# Reading a nanobody's interface with a glyoxalase-like domain, mutation by mutation

## What is the target, and where is its site?

The target is a bacterial glyoxalase-like domain-containing protein; the sequence shown may be one domain of it. The binder is a nanobody, a single antibody domain that binds mainly through three loops, CDR1 to CDR3. Both chains are numbered sequentially from their first residue.

Target sequence: MAITLNHTIVPARDKVASARFFADIFGLRYDGEVGPFAPVRVNDSLTLDFGDDDGGFEAHHYAFLVDDAEFDAIFARVRAAGLPFASSPHGGFDNQISRYGRDGRRVYFPDPNGHFLELMTRVD

Starting binder sequence: QVQLVESGGGLVQAGGSLRLSCAASGFTVDRYIMYWYRQAPGKEREWVAAIFPSGGRTEYADSVKGRFTISRDNAKNTVYLQMNSLKPEDTAVYYCYVWLYRPYWGQGTQVTVSA

Here is the predicted structure of the unmutated complex.
Amino acid sequence: MAITLNHTIVPARDKVASARFFADIFGLRYDGEVGPFAPVRVNDSLTLDFGDDDGGFEAHHYAFLVDDAEFDAIFARVRAAGLPFASSPHGGFDNQISRYGRDGRRVYFPDPNGHFLELMTRVD
Amino acid sequence: QVQLVESGGGLVQAGGSLRLSCAASGFTVDRYIMYWYRQAPGKEREWVAAIFPSGGRTEYADSVKGRFTISRDNAKNTVYLQMNSLKPEDTAVYYCYVWLYRPYWGQGTQVTVSA
């Protein structure tokens, strides 16, 4: 492991709501605020620091590589929650997943702020 | 407590118009993506429209593009669905929906479009 992204700030209109959304959908823990942030630990090396931003921000795109079991579990929670989803980051929610390569799966869905979250099962 | 209350449904002739309202409490509608869904008898609930918190970006299902408009009034904490050029296929219970830290649905309002 050479260079790893340790943390990044995720702008939010309500940082606690955003952190709880992310933790619930991804099957992670939210343990409360730390200073100005509502952090969610994604794995051993990455934390997302949700921070309140009332000055406006553009939508971000965060892509997560997951194995097939994690894809199934997270996507099941997306569907159970009634969230719309898309096969592409463009053109609205067609409620389809995308397949690519030999057996890759990909899906996009919004967080409460309109950031696009992506799950992908393969790196090609 | 988060609550969504839809109103404005009714019986309307094909080609007519209705405006649905979703009054929200317990959160502010301009901070979250607000959605409209609908469910026709014997069918799955389907997404209709969404309005985003920043910039007022809107998205629509292909079946309603150009006929339906989602909007919000922040002073009234209310989201609207303006439905024009209504067709019998639009007959359904219409639901307001928001995801905060978990999903919240309204009770629904019936829209019936007669030929």

The target's site mixes several surfaces. Helices offer Ala17, Arg20, Phe21 and Ala81; strands offer Pro110, Asp111, Gly114 and Phe116. Loops add charged Arg13 and Asp54, Pro84, and a glycine-rich stretch around Gly91 and Gly92.

Structures and outcomes here are computed, not measured: a structure prediction model supplies the expected effects, and real binding may differ. Each variant is compared with the baseline, the best design so far. For the starting design, the model settles on no reliable placement, so its contacts can't be read.

## Tyrosine in place of Asp30

Should I expect tyrosine in place of Asp30, in the binder's CDR1, to leave binding to the target intact, or change it?

Change it, for the worse, by the model's prediction. The baseline stays as it was. The mutation swaps a small negative side chain for a large aromatic one, but neither version has a dependable placement, so contacts can't explain the loss.

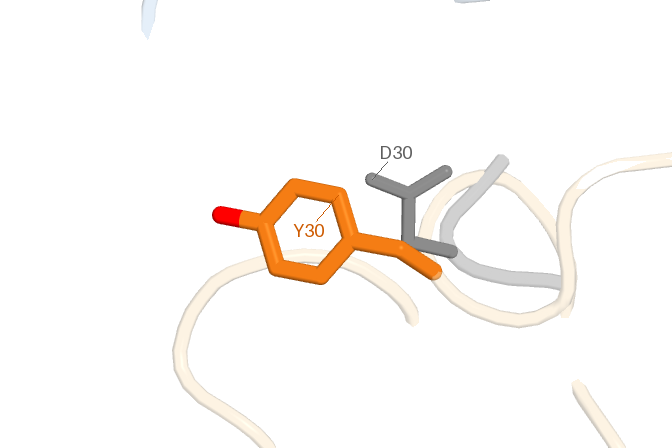
Tyrosine in place of the binder's Asp30, with the old side chain gray and the new one orange; no target residue, which would be blue, is close enough to be drawn. These views use one predicted model apiece and draw its polar contacts as dashes; the text follows the consensus of the predictions, so the two can differ.

## Phenylalanine in place of Arg57

Suppose phenylalanine were present in place of Arg57, in the binder's CDR2. Would this binder become a poorer binder of the target?

Yes, a poorer one is predicted, and the baseline is kept. A positive charge gives way to a greasy ring. Without a trustworthy placement before or after, the contacts leave the reason open.

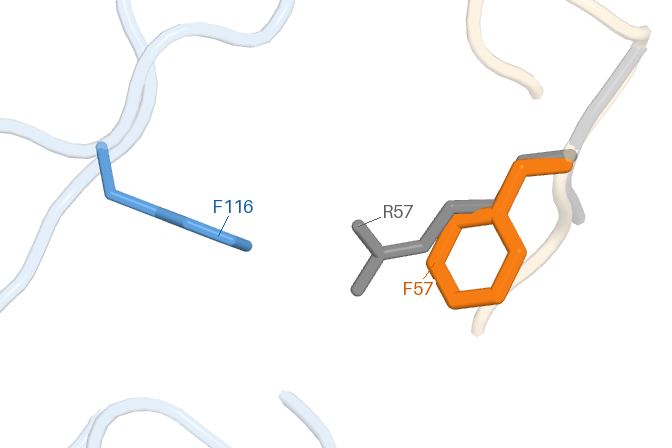
Phenylalanine in place of the binder's Arg57, shown near the target's Phe116.

## Histidine in place of Phe52

Is histidine in place of Phe52, also in CDR2, favourable or unfavourable for binding?

Unfavourable, according to the prediction, so Phe52 stays. Histidine is also aromatic, but more polar. Lost greasy character may be the cause, though no reliable contacts exist to confirm it.

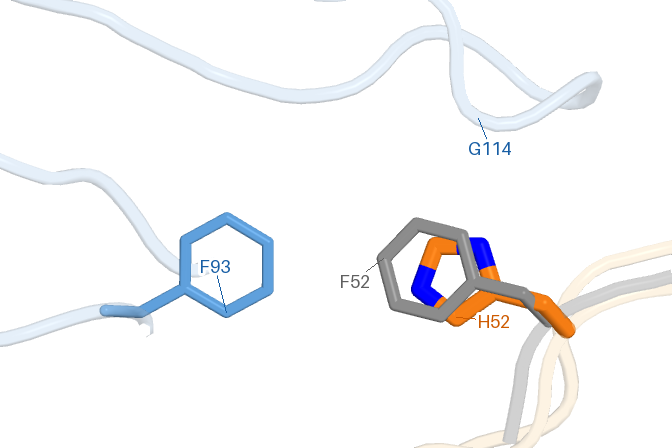
Histidine in place of the binder's Phe52, shown near the target's Phe93 and Gly114.

## Glutamine in place of Trp99

Would you be able to tell me whether glutamine in place of Trp99, in the binder's CDR3, damages the interface with the target?

No, it likely benefits binding: the variant is predicted to be better and becomes the baseline. Trp99 had no readable contacts; Gln99 now rests against the target's Phe21 and Leu83. Perhaps the bulky tryptophan was simply too large here.

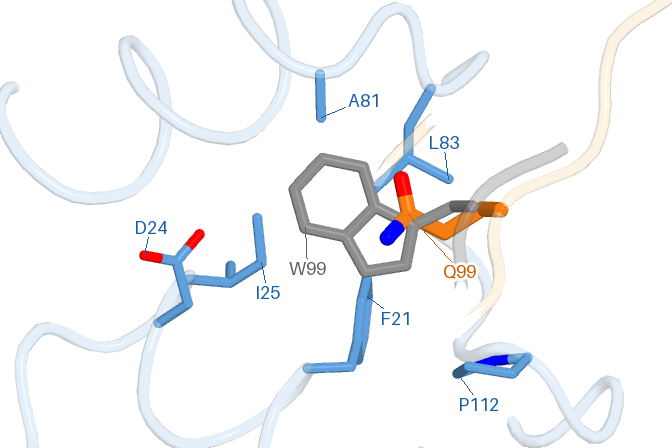
Glutamine in place of the binder's Trp99, shown with the target's Phe21, Leu83 and nearby residues.

## Serine in place of Tyr101

Is the variant with serine in place of Tyr101, in CDR3, worth pursuing for binding?

Not for binding; the prediction is about unchanged, and the baseline keeps its tyrosine. Tyr101 lies against the target's Ala17 and Arg20, and the much smaller Ser101 still touches both. The aromatic ring may add little here.

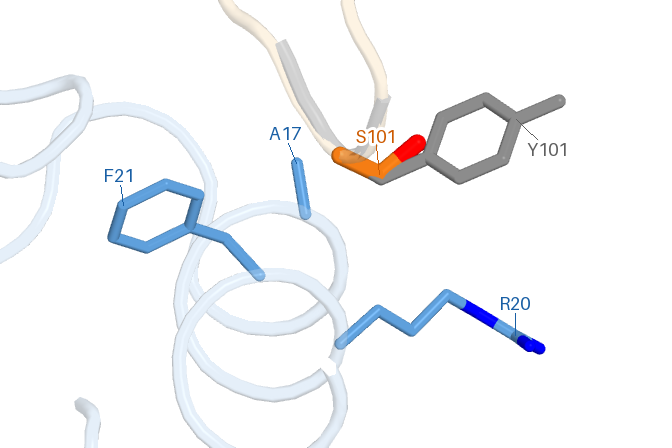
Serine in place of the binder's Tyr101, shown with the target's Ala17, Arg20 and Phe21.

## Asparagine in place of Glu59

What is the binding consequence of asparagine in place of Glu59, in CDR2?

Much reduced binding, the model predicts, and the baseline is kept. Glu59 sits against the target's Gly91 and Gly92, and its side chain hydrogen-bonds to the backbone of Gly92. With Asn59 the reliable placement is gone. Asparagine is shorter and uncharged, so it may not replace that anchor.

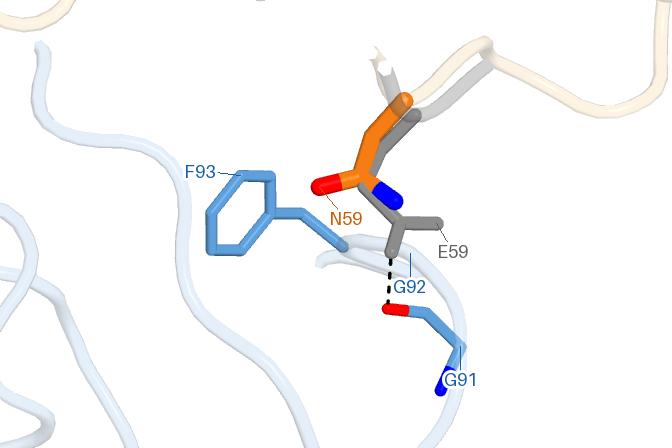
Asparagine in place of the binder's Glu59, shown with the target's Gly91, Gly92 and Phe93.

## Isoleucine in place of Leu100

Should I expect isoleucine in place of Leu100, in CDR3, to leave binding to the target intact, or change it?

Change it, for the better, and by a large predicted margin. This variant becomes the baseline. Yet both side chains only graze the target's Ala17, Phe21 and Pro112, and both are greasy and equal in size. The contacts don't explain the gain.

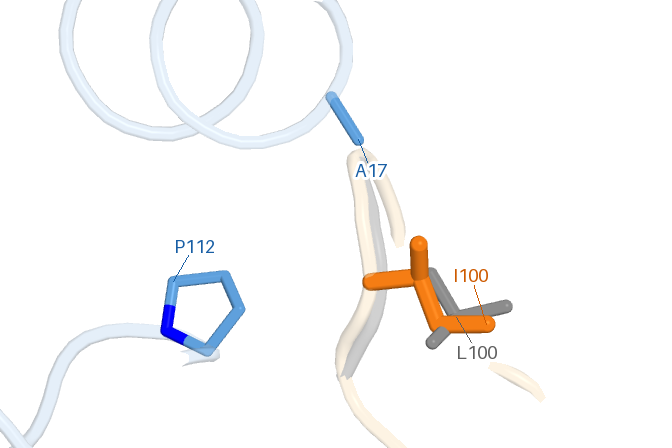
Isoleucine in place of the binder's Leu100, shown with the target's Ala17 and Pro112.

## Leucine in place of Tyr97

Suppose leucine were present in place of Tyr97, in CDR3. Would this binder become a poorer binder of the target?

Yes, a far poorer one is predicted, so Tyr97 stays. Its side chain hydrogen-bonds to the backbone of the target's Ala81 and lies against Ala81 and Gly82. The leucine variant has no dependable placement. Leucine is greasy but can't form a side-chain hydrogen bond, which probably matters here.

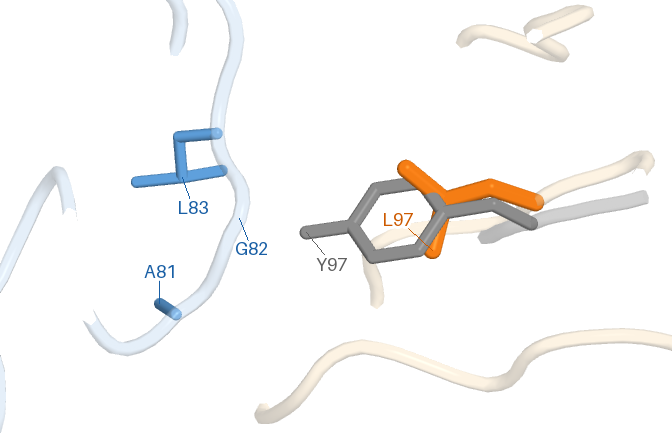
Leucine in place of the binder's Tyr97, shown with the target's Ala81, Gly82 and Leu83.

## Serine in place of Tyr101, revisited

Now that the baseline carries Ile100, is serine in place of Tyr101 favourable or unfavourable for binding?

Neither; it looks neutral in the prediction, and the baseline is unchanged. Tyr101 touches the target's Ala17 and Arg20, while Ser101 keeps only Ala17. The contact with Arg20 therefore seems to carry little weight.

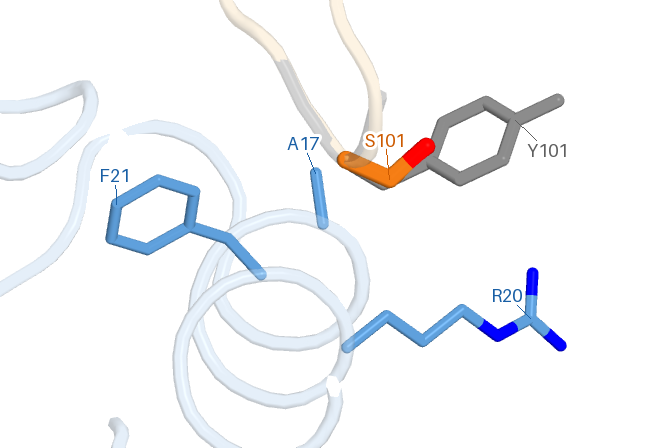
Serine in place of the binder's Tyr101 in the Ile100 baseline, shown with the target's Ala17, Arg20 and Phe21.

## Valine in place of Ile33

Would you be able to tell me whether valine in place of Ile33, in CDR1, damages the interface with the target?

No, it likely benefits binding: the variant is predicted to be better and becomes the baseline. Ile33 leans on the target's Pro110 and Gly114. Val33 instead shares a backbone-to-backbone hydrogen bond with Pro112, and the binder's Pro53 gains contact with Asn113. Valine is slightly smaller but just as greasy, which may let the chains settle differently.

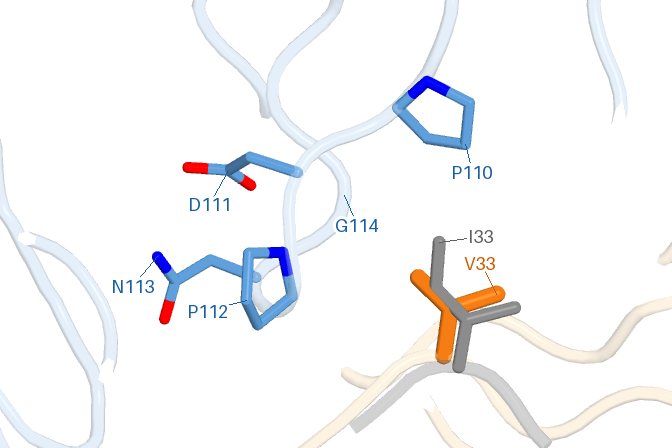
Valine in place of the binder's Ile33, shown with the target's Pro110 to Gly114.

## Serine in place of Tyr101, once more

With Val33 now in the baseline, is the variant with serine in place of Tyr101 worth pursuing for binding?

Not for binding; it's predicted to be about unchanged, and Tyr101 stays. Serine again keeps Ala17 and loses Arg20. Elsewhere, the binder's Ser54 loses a hydrogen bond to the backbone of the target's Phe57. Neither loss seems to count for much in the model.

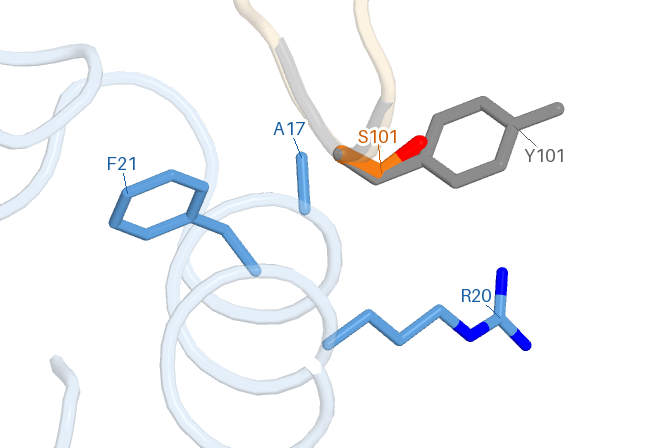
Serine in place of the binder's Tyr101 in the Val33 baseline, shown with the target's Ala17, Arg20 and Phe21.

## Lysine in place of Arg31

What is the binding consequence of lysine in place of Arg31, in CDR1?

Essentially unaltered binding, as predicted; the baseline is kept. Arg31 lies against the target's Arg13, hydrogen-bonds to its backbone and forms a salt bridge with Asp54. Lys31 keeps only the contact with Arg13, despite having the same positive charge. The polar links may contribute little.

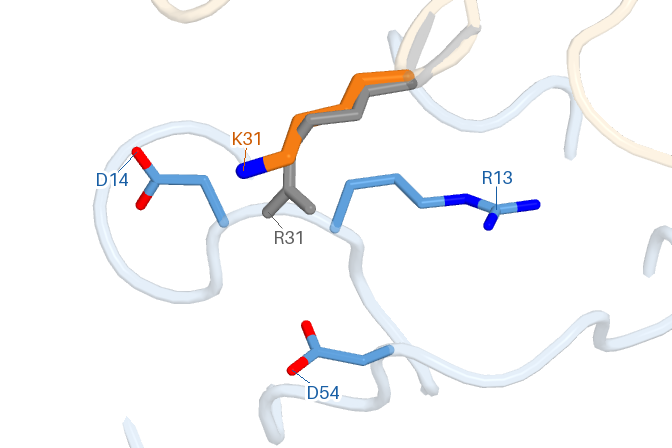
Lysine in place of the binder's Arg31, shown with the target's Arg13, Asp14 and Asp54.

## Glutamine in place of Arg31

Should I expect glutamine in place of Arg31 to leave binding to the target intact, or change it?

Leave it about intact, the model predicts, with no change of baseline. Like lysine, Gln31 still rests against the target's Arg13 but loses the hydrogen bond and the salt bridge with Asp54. Since glutamine is uncharged, a positive charge doesn't appear essential here.

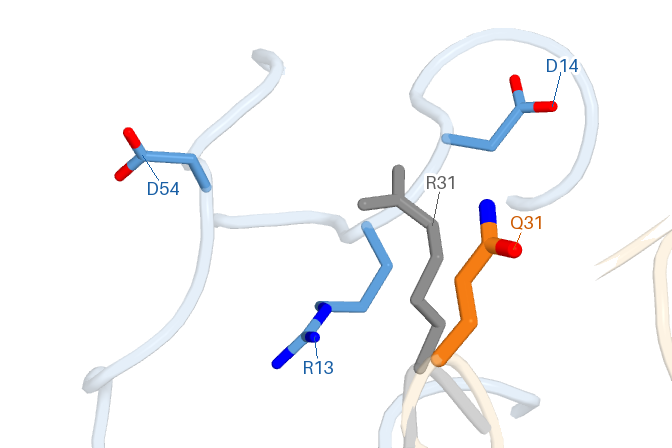
Glutamine in place of the binder's Arg31, shown with the target's Arg13, Asp14 and Asp54.

## Arginine in place of Gln99

Suppose arginine were present in place of Gln99, in CDR3. Would this binder become a poorer binder of the target?

Yes, a far poorer one is predicted, and Gln99 stays. It rests against the target's Phe21 and Leu83, whereas the arginine variant has no reliable placement. A longer, charged side chain probably suits that greasy pair badly.

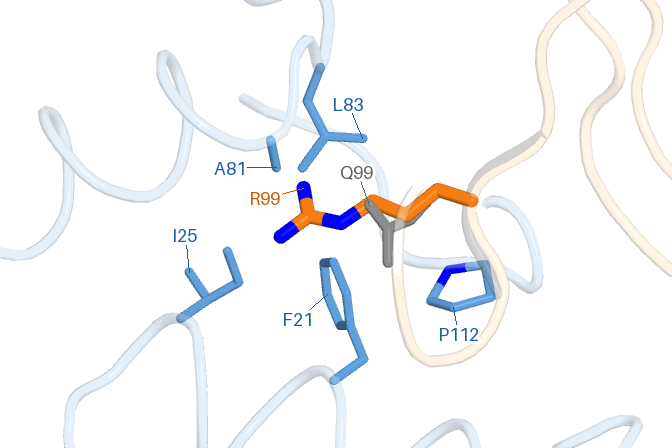
Arginine in place of the binder's Gln99, laid onto the earlier design's pose, with the target's Phe21, Leu83 and nearby residues.

## Aspartate in place of Gly55

Is aspartate in place of Gly55, in CDR2, favourable or unfavourable for binding?

Neither; the prediction looks neutral, and the baseline holds. Neither residue makes a lasting contact with the target, which probably explains the tolerance. The binder's Arg31 does end up near the target's Arg13, a pairing of like charges, without a visible penalty.

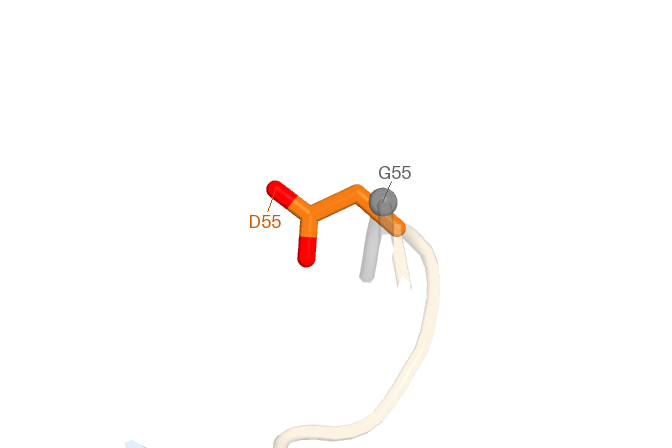
Aspartate in place of the binder's Gly55; no target residue is close enough to be drawn.

## Serine in place of Tyr35

Would you be able to tell me whether serine in place of Tyr35, in CDR1, damages the interface with the target?

Yes, binding likely suffers, and badly, by the model's estimate. The baseline keeps Tyr35, which lies against the target's Pro84. The serine variant has no dependable placement; so small a side chain probably can't replace the ring's contact.

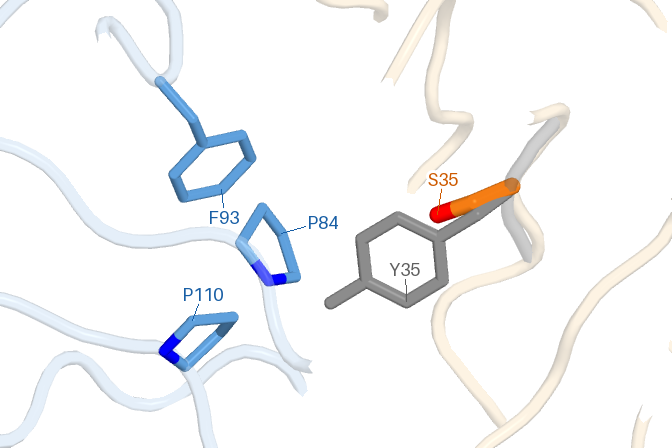
Serine in place of the binder's Tyr35, laid onto the earlier design's pose, with the target's Pro84, Phe93 and Pro110.

## Which design is the overall best?

The last baseline is, carrying Val33, Gln99 and Ile100. It is predicted to bind far better than the starting design, with a confidently placed interface.

Final binder sequence: QVQLVESGGGLVQAGGSLRLSCAASGFTVDRYVMYWYRQAPGKEREWVAAIFPSGGRTEYADSVKGRFTISRDNAKNTVYLQMNSLKPEDTAVYYCYVQIYRPYWGQGTQVTVSA

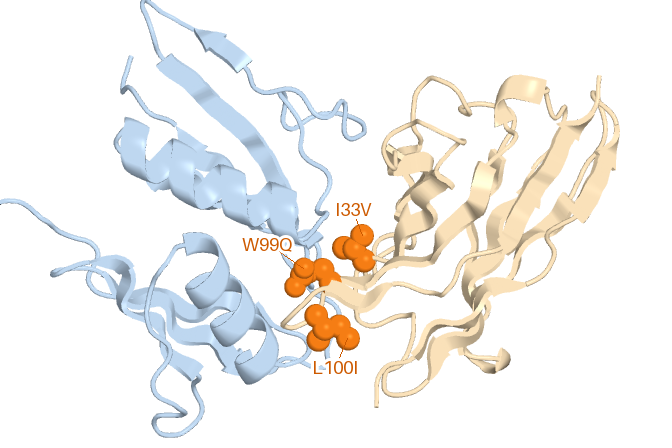
The whole final complex, with the target pale blue, the binder pale orange and the side chains that differ from the start as orange spheres.

## What does this target want from a binder?

The predictions favor keeping three polar or aromatic anchors: Tyr97 for the backbone of the target's Ala81, Glu59 for the glycine loop, and Tyr35 against Pro84. Leucine, asparagine and serine, respectively, are each expected to cost a lot there.

At position 99, facing Phe21 and Leu83, they favor uncharged, mid-sized glutamine over bulky tryptophan or charged arginine. They also favor valine at 33 and isoleucine at 100, although the contacts leave the latter unexplained.

Phe52 is worth keeping: in the final model it meets the target's Phe93, Gly114 and Phe116, and histidine is predicted to be worse. Asp30 and Arg57 are also better left alone, for reasons that remain unclear.

Positions 31, 55 and 101 tolerate the changes tried, so they offer room for other design needs. Framework residues Tyr37 and Trp47 also touch the target, at Gly82 and around Pro84, Gly92 and Phe93, but no variant tests them.